Substitutions in a minibinder against a bacterial PC4 domain protein

The target is a bacterial transcriptional coactivator p15 (PC4) C-terminal domain-containing protein.

Target sequence: MSYIKPKMVTSPKSSLSKIVKVHRDEGAGEWSLAELEWDNYIRLGVRWNGDSNNPIGNPQSRGISTWFILPDEIAEAVKEKLKL

Starting binder: NLPQDPFKSGEEFQRVATKAVLEMLRRVREEGLTPEQVVEEVAKMGESTAFAVLVHVAALAVKRGDEEYLKELNRLALERGFPYDLEKFFEPQ

This is the structural model for those sequences.
Amino acid sequence: MSYIKPKMVTSPKSSLSKIVKVHRDEGAGEWSLAELEWDNYIRLGVRWNGDSNNPIGNPQSRGISTWFILPDEIAEAVKEKLKL
Amino acid sequence: NLPQDPFKSGEEFQRVATKAVLEMLRRVREEGLTPEQVVEEVAKMGESTAFAVLVHVAALAVKRGDEEYLKELNRLALERGFPYDLEKFFEPQ
């Protein structure tokens, strides 16, 4: 099954310095959720992993996989709902 | 078929997608956009921007405890061809 492992989603280097912890990686066609060191803060990032139709997943920029950084209010709600 | 985003960098994506998210959240909160209206709007967006908006509107529905809104949003987005199971994202492991 084709998809990009969250540990390999290291772009953009200008913002993302470290993937601190992968909370979820549910495989192809599924979600990933991770704590990232982003712009010198620990942030919660989310992505859809991709599948055989779209192996890069979302979000992406010019064919390069990246993360969407959840605003703090939303990140708090996600952590609470998922018991993190 | 979903339009492609024209971003030159991940930084541009974050800026543009955050703006789209904030505006859509405002419209849902203040104008009462339905799941159908949200899906029609995101279908016009680039694929990565639509992803960001859908996740955040779903999260707002979860925060409000509005299970019917989340269920309809998920159903309509999948029907429109978005591959994201928004309900599954919010299920604890």

Every structure and binding outcome here is a computer prediction, not a measurement.

Introduced into the starting binder, K88->M and Q93->H produce no net change in predicted binding. H93 keeps the glutamine's hydrogen bond to target E26. Uncharged M88 gives up a salt bridge to target E30, and binder R29 loses one to target E73, so both bridges look dispensable here. The starting binder remains the running best.

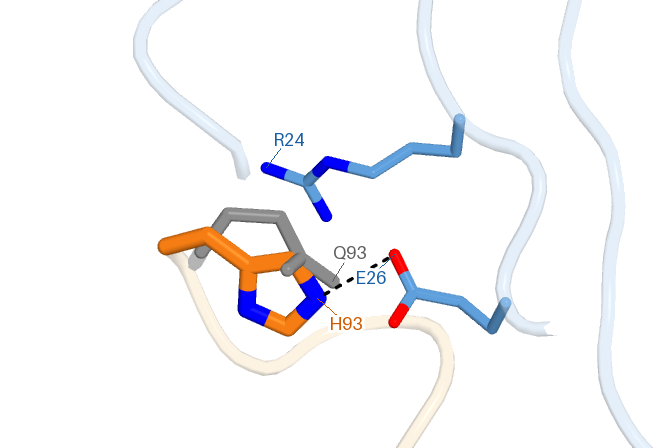
Binder Q93->H beside target R24 and E26, with the old side chain gray, the new one orange and target residues blue. Here and below, any dashes link polar atoms that lie close in one sampled model; a bond that most other predictions lack is treated as absent in the text.

The predicted affinity conferred by S48->D and E91->R exceeds that of the running best. In helix 3, D48 repeats the serine's hydrogen bonds to target N58 and the Q60 backbone, while position 91 stays at the fringe. Binder E11 gains a hydrogen bond to target S15, but the contacts do little to explain the result. Both substitutions are carried forward.

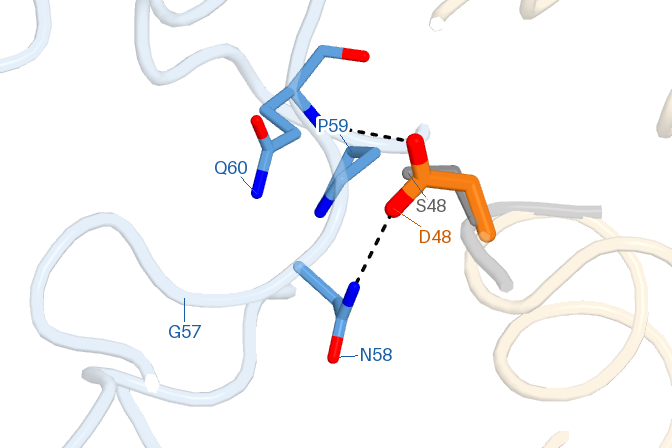
Binder S48->D beside target N58, P59 and Q60.

The next candidate, P6->Q with Q14->L, is a large predicted regression from the running best. The model cannot place this binder reliably. P6 had no lasting contact, whereas Q14, in helix 1, hydrogen-bonded to the backbone of target W67 and I69. Leucine's side chain cannot make such bonds, which makes it the likelier cause.

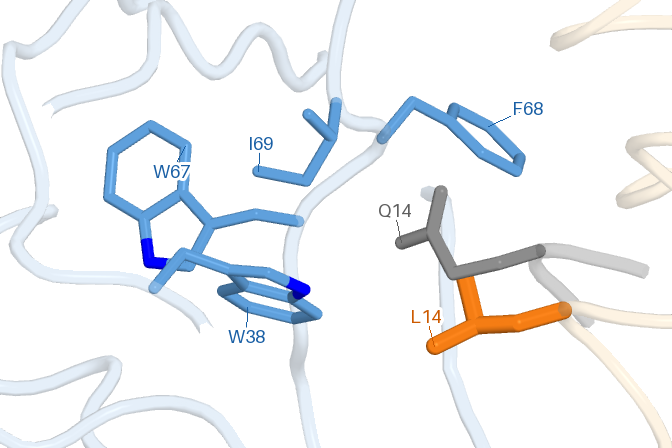
Binder Q14->L with target W38, W67, F68 and I69.

The computed affinity of the F13->L, F51->V variant, set against the running best, comes out behind. L13 still meets target P59 and F68. The F51 ring, however, lay among target W31, V46, R47, W48, N58 and P59, and valine reaches only W31, N58 and F68. An underfilled pocket probably explains the loss.

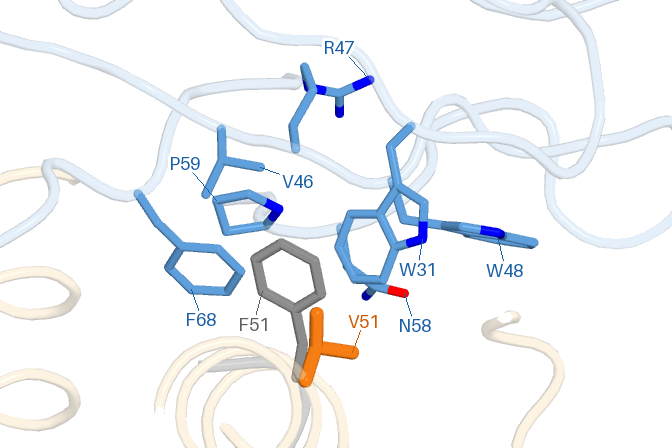
Binder F51->V among target W31, V46, R47, W48, N58, P59 and F68.

Between the running best and the Q14->N, Y84->F variant, the prediction favors neither. Asparagine, a shorter amide, preserves the bonds to the backbone of target W67 and I69. F84 loses the tyrosine's hydrogen bond to target N58 but stays against W31, W48 and N58, suggesting that the ring matters more than the hydroxyl. Neither substitution is kept.

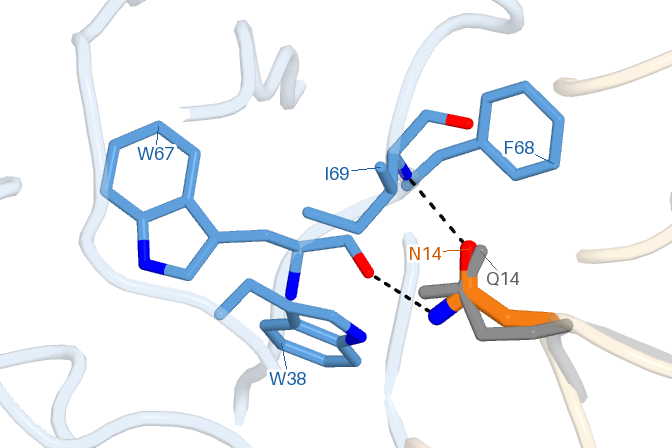
Binder Q14->N with target W38, W67, F68 and I69.

All told, the G10->P, A43->E variant is predicted to bind more strongly. Glycine only grazed target S61, while proline rests against both P12 and S61 and may also stiffen the start of helix 1. Position 43 lies outside the interface, though its contribution cannot be separated. This variant becomes the running best.

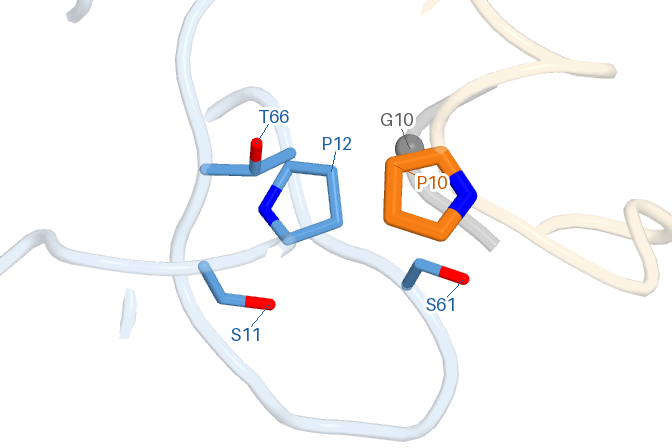
Binder G10->P near target P12 and S61.

Introduced into the running best, R29->K and Y84->W leave predicted binding about the same. K29 loses the arginine's salt bridge to target E73. Like tyrosine, W84 offers a ring to target W31 and W48 and a hydrogen bond to N58. The substitutions could be neutral or could offset each other, and the pair is set aside.

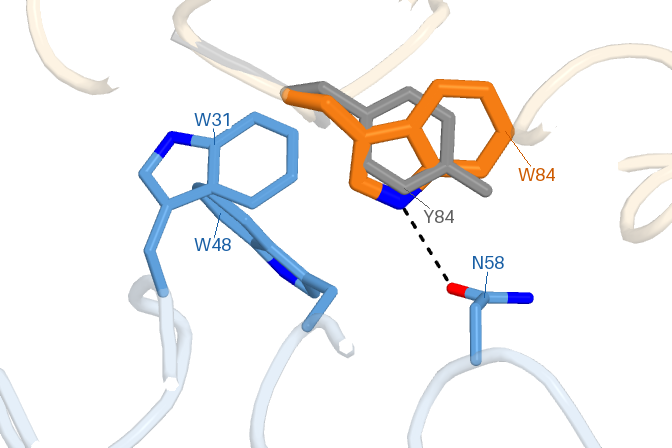
Binder Y84->W with target W31, W48 and N58.

The modelled affinity conferred by K8->F and Q14->T trails that of the running best. F8 gains a backbone hydrogen bond to target S61, but T14 loses the glutamine's whole hold on target W38, W67, F68 and I69. Threonine is polar yet seems too short to reach the backbone that both amides engage.

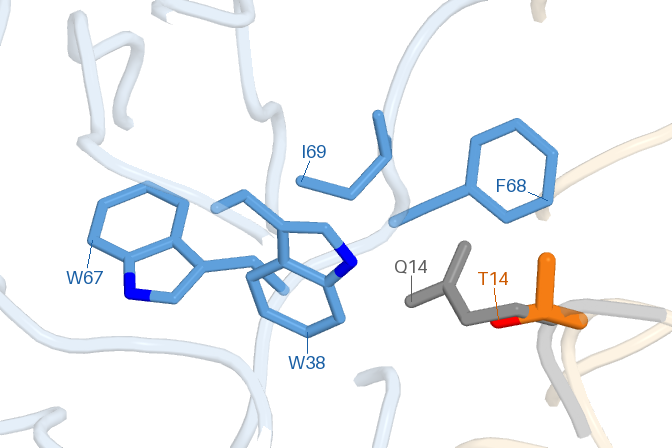
Binder Q14->T with target W38, W67, F68 and I69.

The candidate pairing F51->V with K63->I is a steep predicted regression. Valine again leaves much of the pocket unfilled, touching just target W31 and F68. Further along helix 3, I63 stays against target A77 but cannot replace the lysine's salt bridge to E73. That added loss may be why this candidate falls further than the earlier V51 variant.

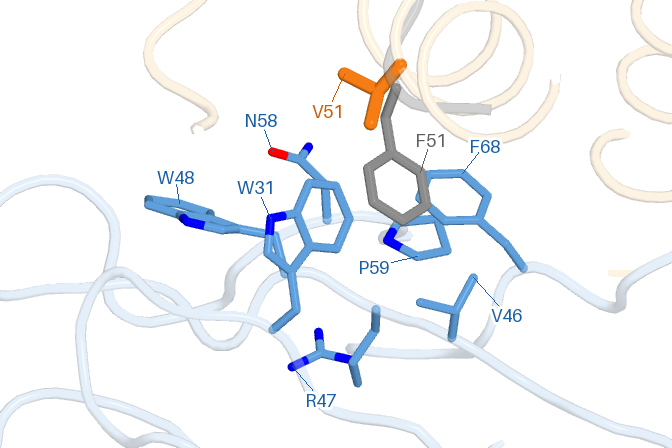
Binder F51->V with target W31, V46, R47, W48, N58, P59 and F68.

Set against the running best, the V62->L, Q93->F variant comes out behind in predicted affinity. F93 lies against target R24 and E26 without the hydrogen bond that glutamine and histidine supply. The larger L62 still meets target K81, but binder F90 loses its contact with that residue, perhaps through crowding. Either substitution could be responsible.

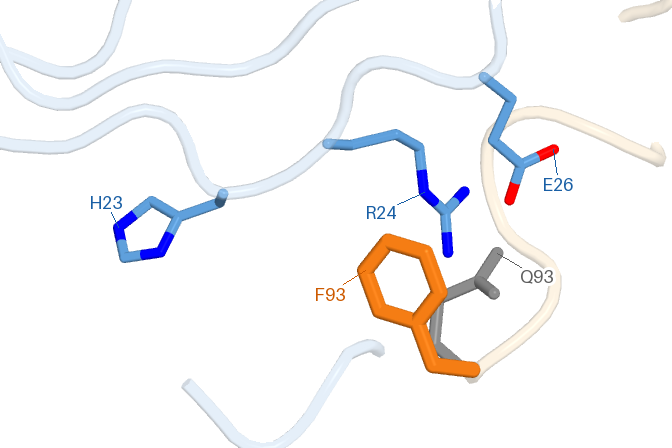
Binder Q93->F beside target R24 and E26.

Of the running best and the R29->K, K63->A variant, the better predicted binder is the running best. Both salt bridges to target E73 disappear, and A63 hardly reaches target A77. Since R29->K was tolerated earlier, the likely cost is losing K63, or leaving the acidic E73 without any partner.

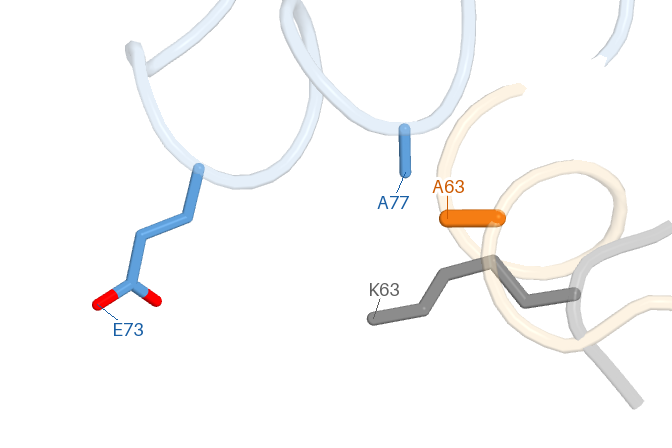
Binder K63->A near target E73 and A77.

Overall, the H56->G, Y84->W variant is predicted to bind far more strongly. Glycine gives up the histidine's contacts with target F68 and P71 and only brushes I74, while W84 keeps the tyrosine's partners. Binder V21 now reaches target F68, and binder P10 reaches target T66. Removing a bulky side chain from helix 3 may let helix 1 settle closer. Y84->W brought no gain alongside R29->K, which points toward G56 or the combination without isolating either. Both enter the running best.

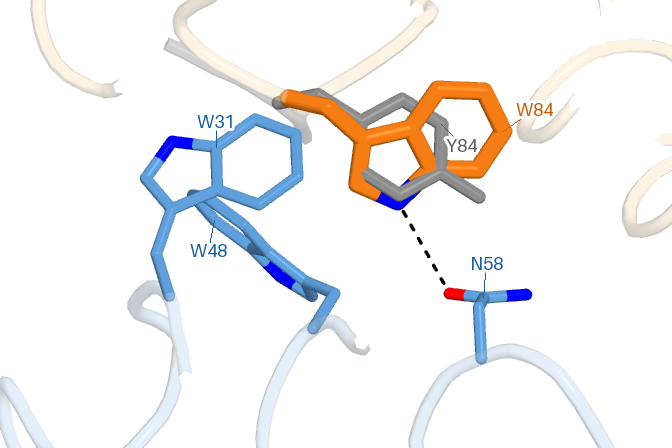
Binder Y84->W against target W31, W48 and N58.

Introduced into this new running best, P10->Q and D85->M produce no net change in computed binding. Q10 gains contact with target W38 and a hydrogen bond to the W67 backbone, but binder E11 lets go of target P12 and S14, a plausible trade. Position 85 bonds to target W31 through its own backbone, which methionine does as well. Neither is retained.

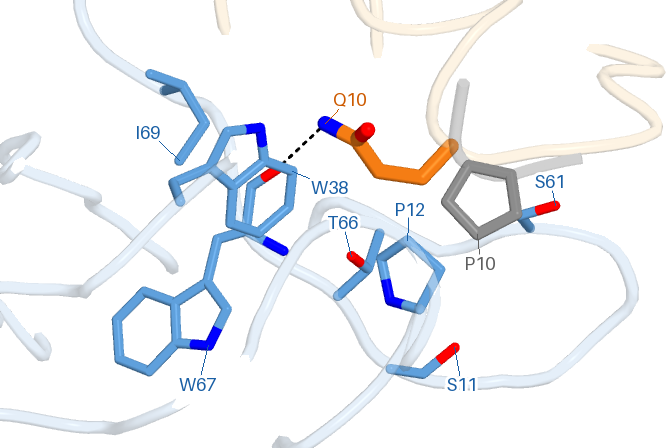
Binder P10->Q with target P12, W38, S61, T66 and W67.

The predicted affinity conferred by F13->R and L86->V roughly equals that of the running best. R13 exchanges nonpolar contact with target P59 and F68 for a hydrogen bond to S61, and the smaller V86 still meets target W31. Position 13 apparently does not need a ring. The running best stands.

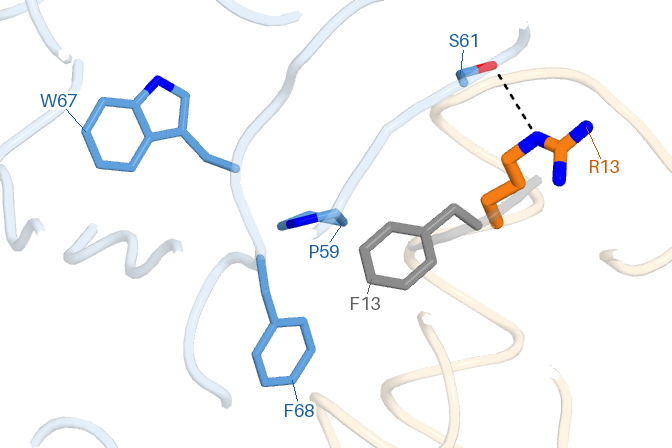
Binder F13->R near target P59, S61 and F68.

The candidate carrying F89->N and F90->K is a severe predicted regression. In helix 5, F89 covered target W31, L33, V46 and V78, and F90 lay against V78 and K81. N89 makes no lasting contact, and K90 only skims target L82. Polar replacements seem ill suited to this largely hydrophobic patch, though the loss cannot be divided between them.

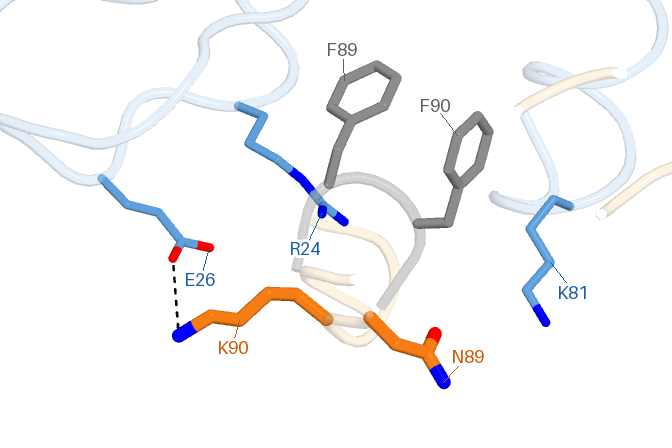
Binder F89->N and F90->K near target R24, E26 and K81, with the old binder laid onto the new pose.

The modelled affinity of the F7->I, K88->R variant comes out even with the running best. Position 7 has little contact with either side chain. R88 keeps the salt bridge to target E30 and adds a backbone hydrogen bond to R24, while binder S9 loses its bond to target S61. These peripheral exchanges appear to matter little, and the pair is dropped.

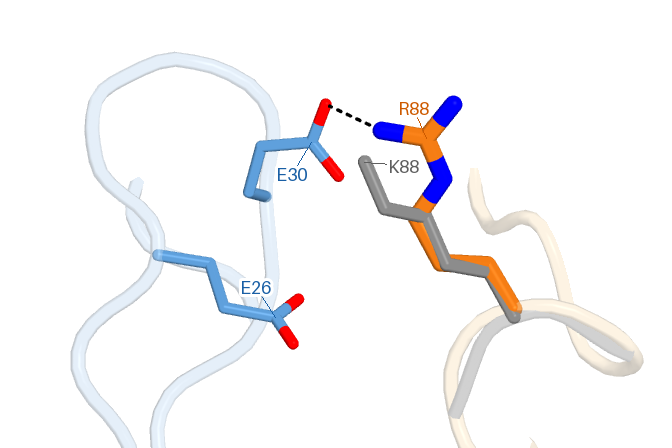
Binder K88->R beside target E26 and E30.

Between the running best and the F13->M, L25->A variant, neither is the better predicted binder. M13 keeps target P59 but loses F68, and A25 withdraws from target E73 and I74. Binder Q14 and L22 pick up contacts with target F68 and P71, respectively, which may compensate. The running best is unchanged.

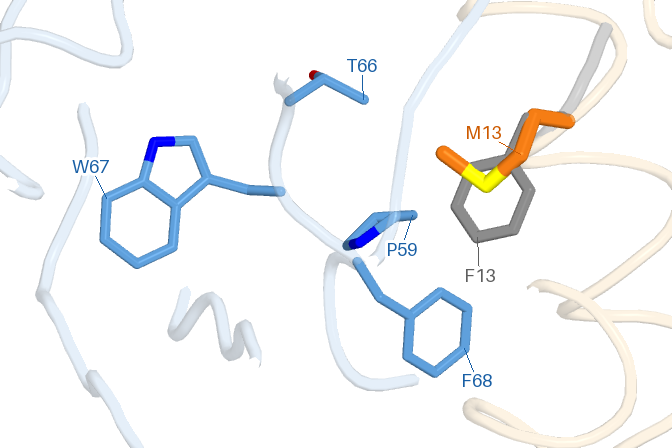
Binder F13->M near target P59 and F68.

On balance, the A59->L, L86->I variant is expected to bind more weakly. I86 still meets target W31. L59 reaches beyond target I74 to L70 and V78, yet binder L25 loses I74, and binder Q14 loses target W38 and its bond to W67. The extra bulk on helix 3 may be prying helix 1 away.

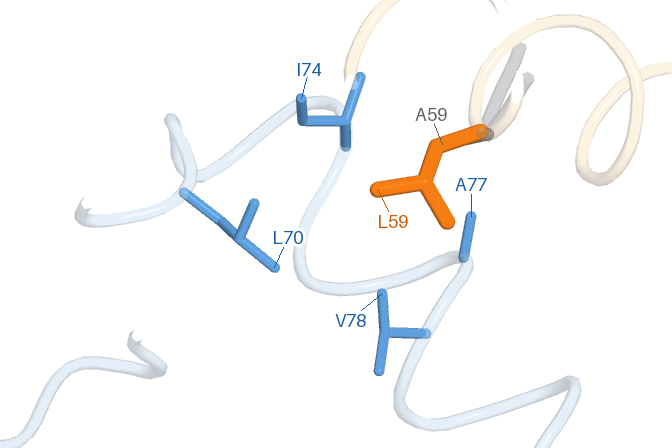
Binder A59->L with target L70, I74 and V78.

Introduced into the running best, W84->L and D85->I produce a large loss in predicted binding. L84 touches target W31 and W48 but misses N58, which every aromatic side chain tried here reaches. I85 loses the backbone bond to target W31 that aspartate and methionine keep, perhaps because a branched side chain distorts the loop. Both may contribute.

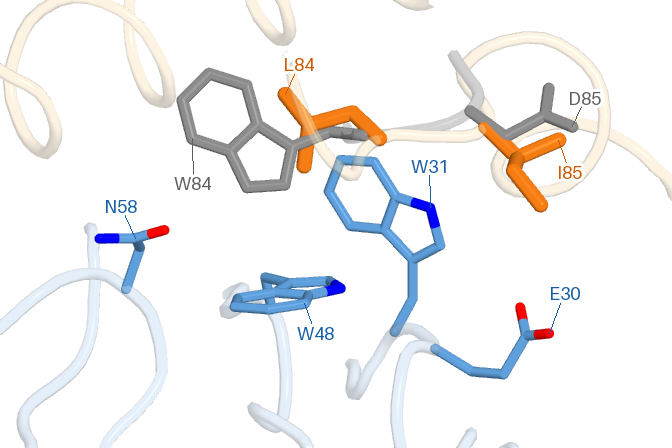
Binder W84->L and D85->I with target E30, W31, W48 and N58.

The best design overall carries G10->P, A43->E, S48->D, H56->G, Y84->W and E91->R. It is predicted to bind far better than the starting binder, with a confidently modelled interface.

Final binder: NLPQDPFKSPEEFQRVATKAVLEMLRRVREEGLTPEQVVEEVEKMGEDTAFAVLVGVAALAVKRGDEEYLKELNRLALERGFPWDLEKFFRPQ

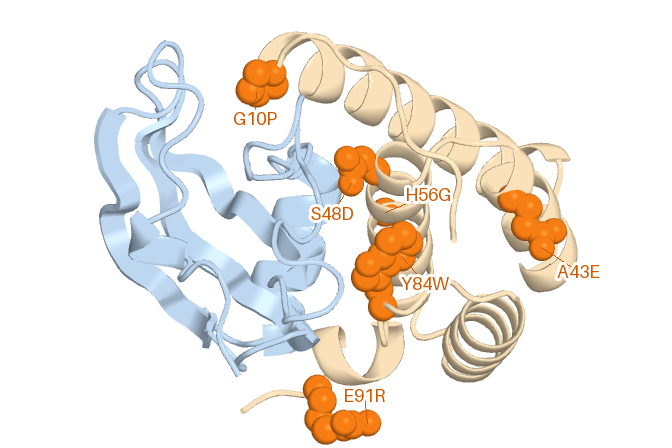
The final complex, with the target pale blue, the binder pale orange and side chains that differ from the start as orange spheres.

The predictions favor a binder that surrounds target W31 with aromatic side chains: phenylalanine at 51, a ring at 84 that also reaches target N58, and phenylalanines at 89 and 90 extending toward target V78. They favor an amide at binder position 14 to bond with the backbone of target W67 and I69, and small residues at 56 and 59, facing target I74. A positive partner for target E73 and a hydrogen-bond donor at binder position 93 may also help, while binder positions 13 and 88 tolerate varied chemistry. The changes to avoid are shrinking the aromatic anchors or making them polar, removing the amide at 14, disturbing the backbone bond at 85, and adding bulk where helix 3 meets the target's helix.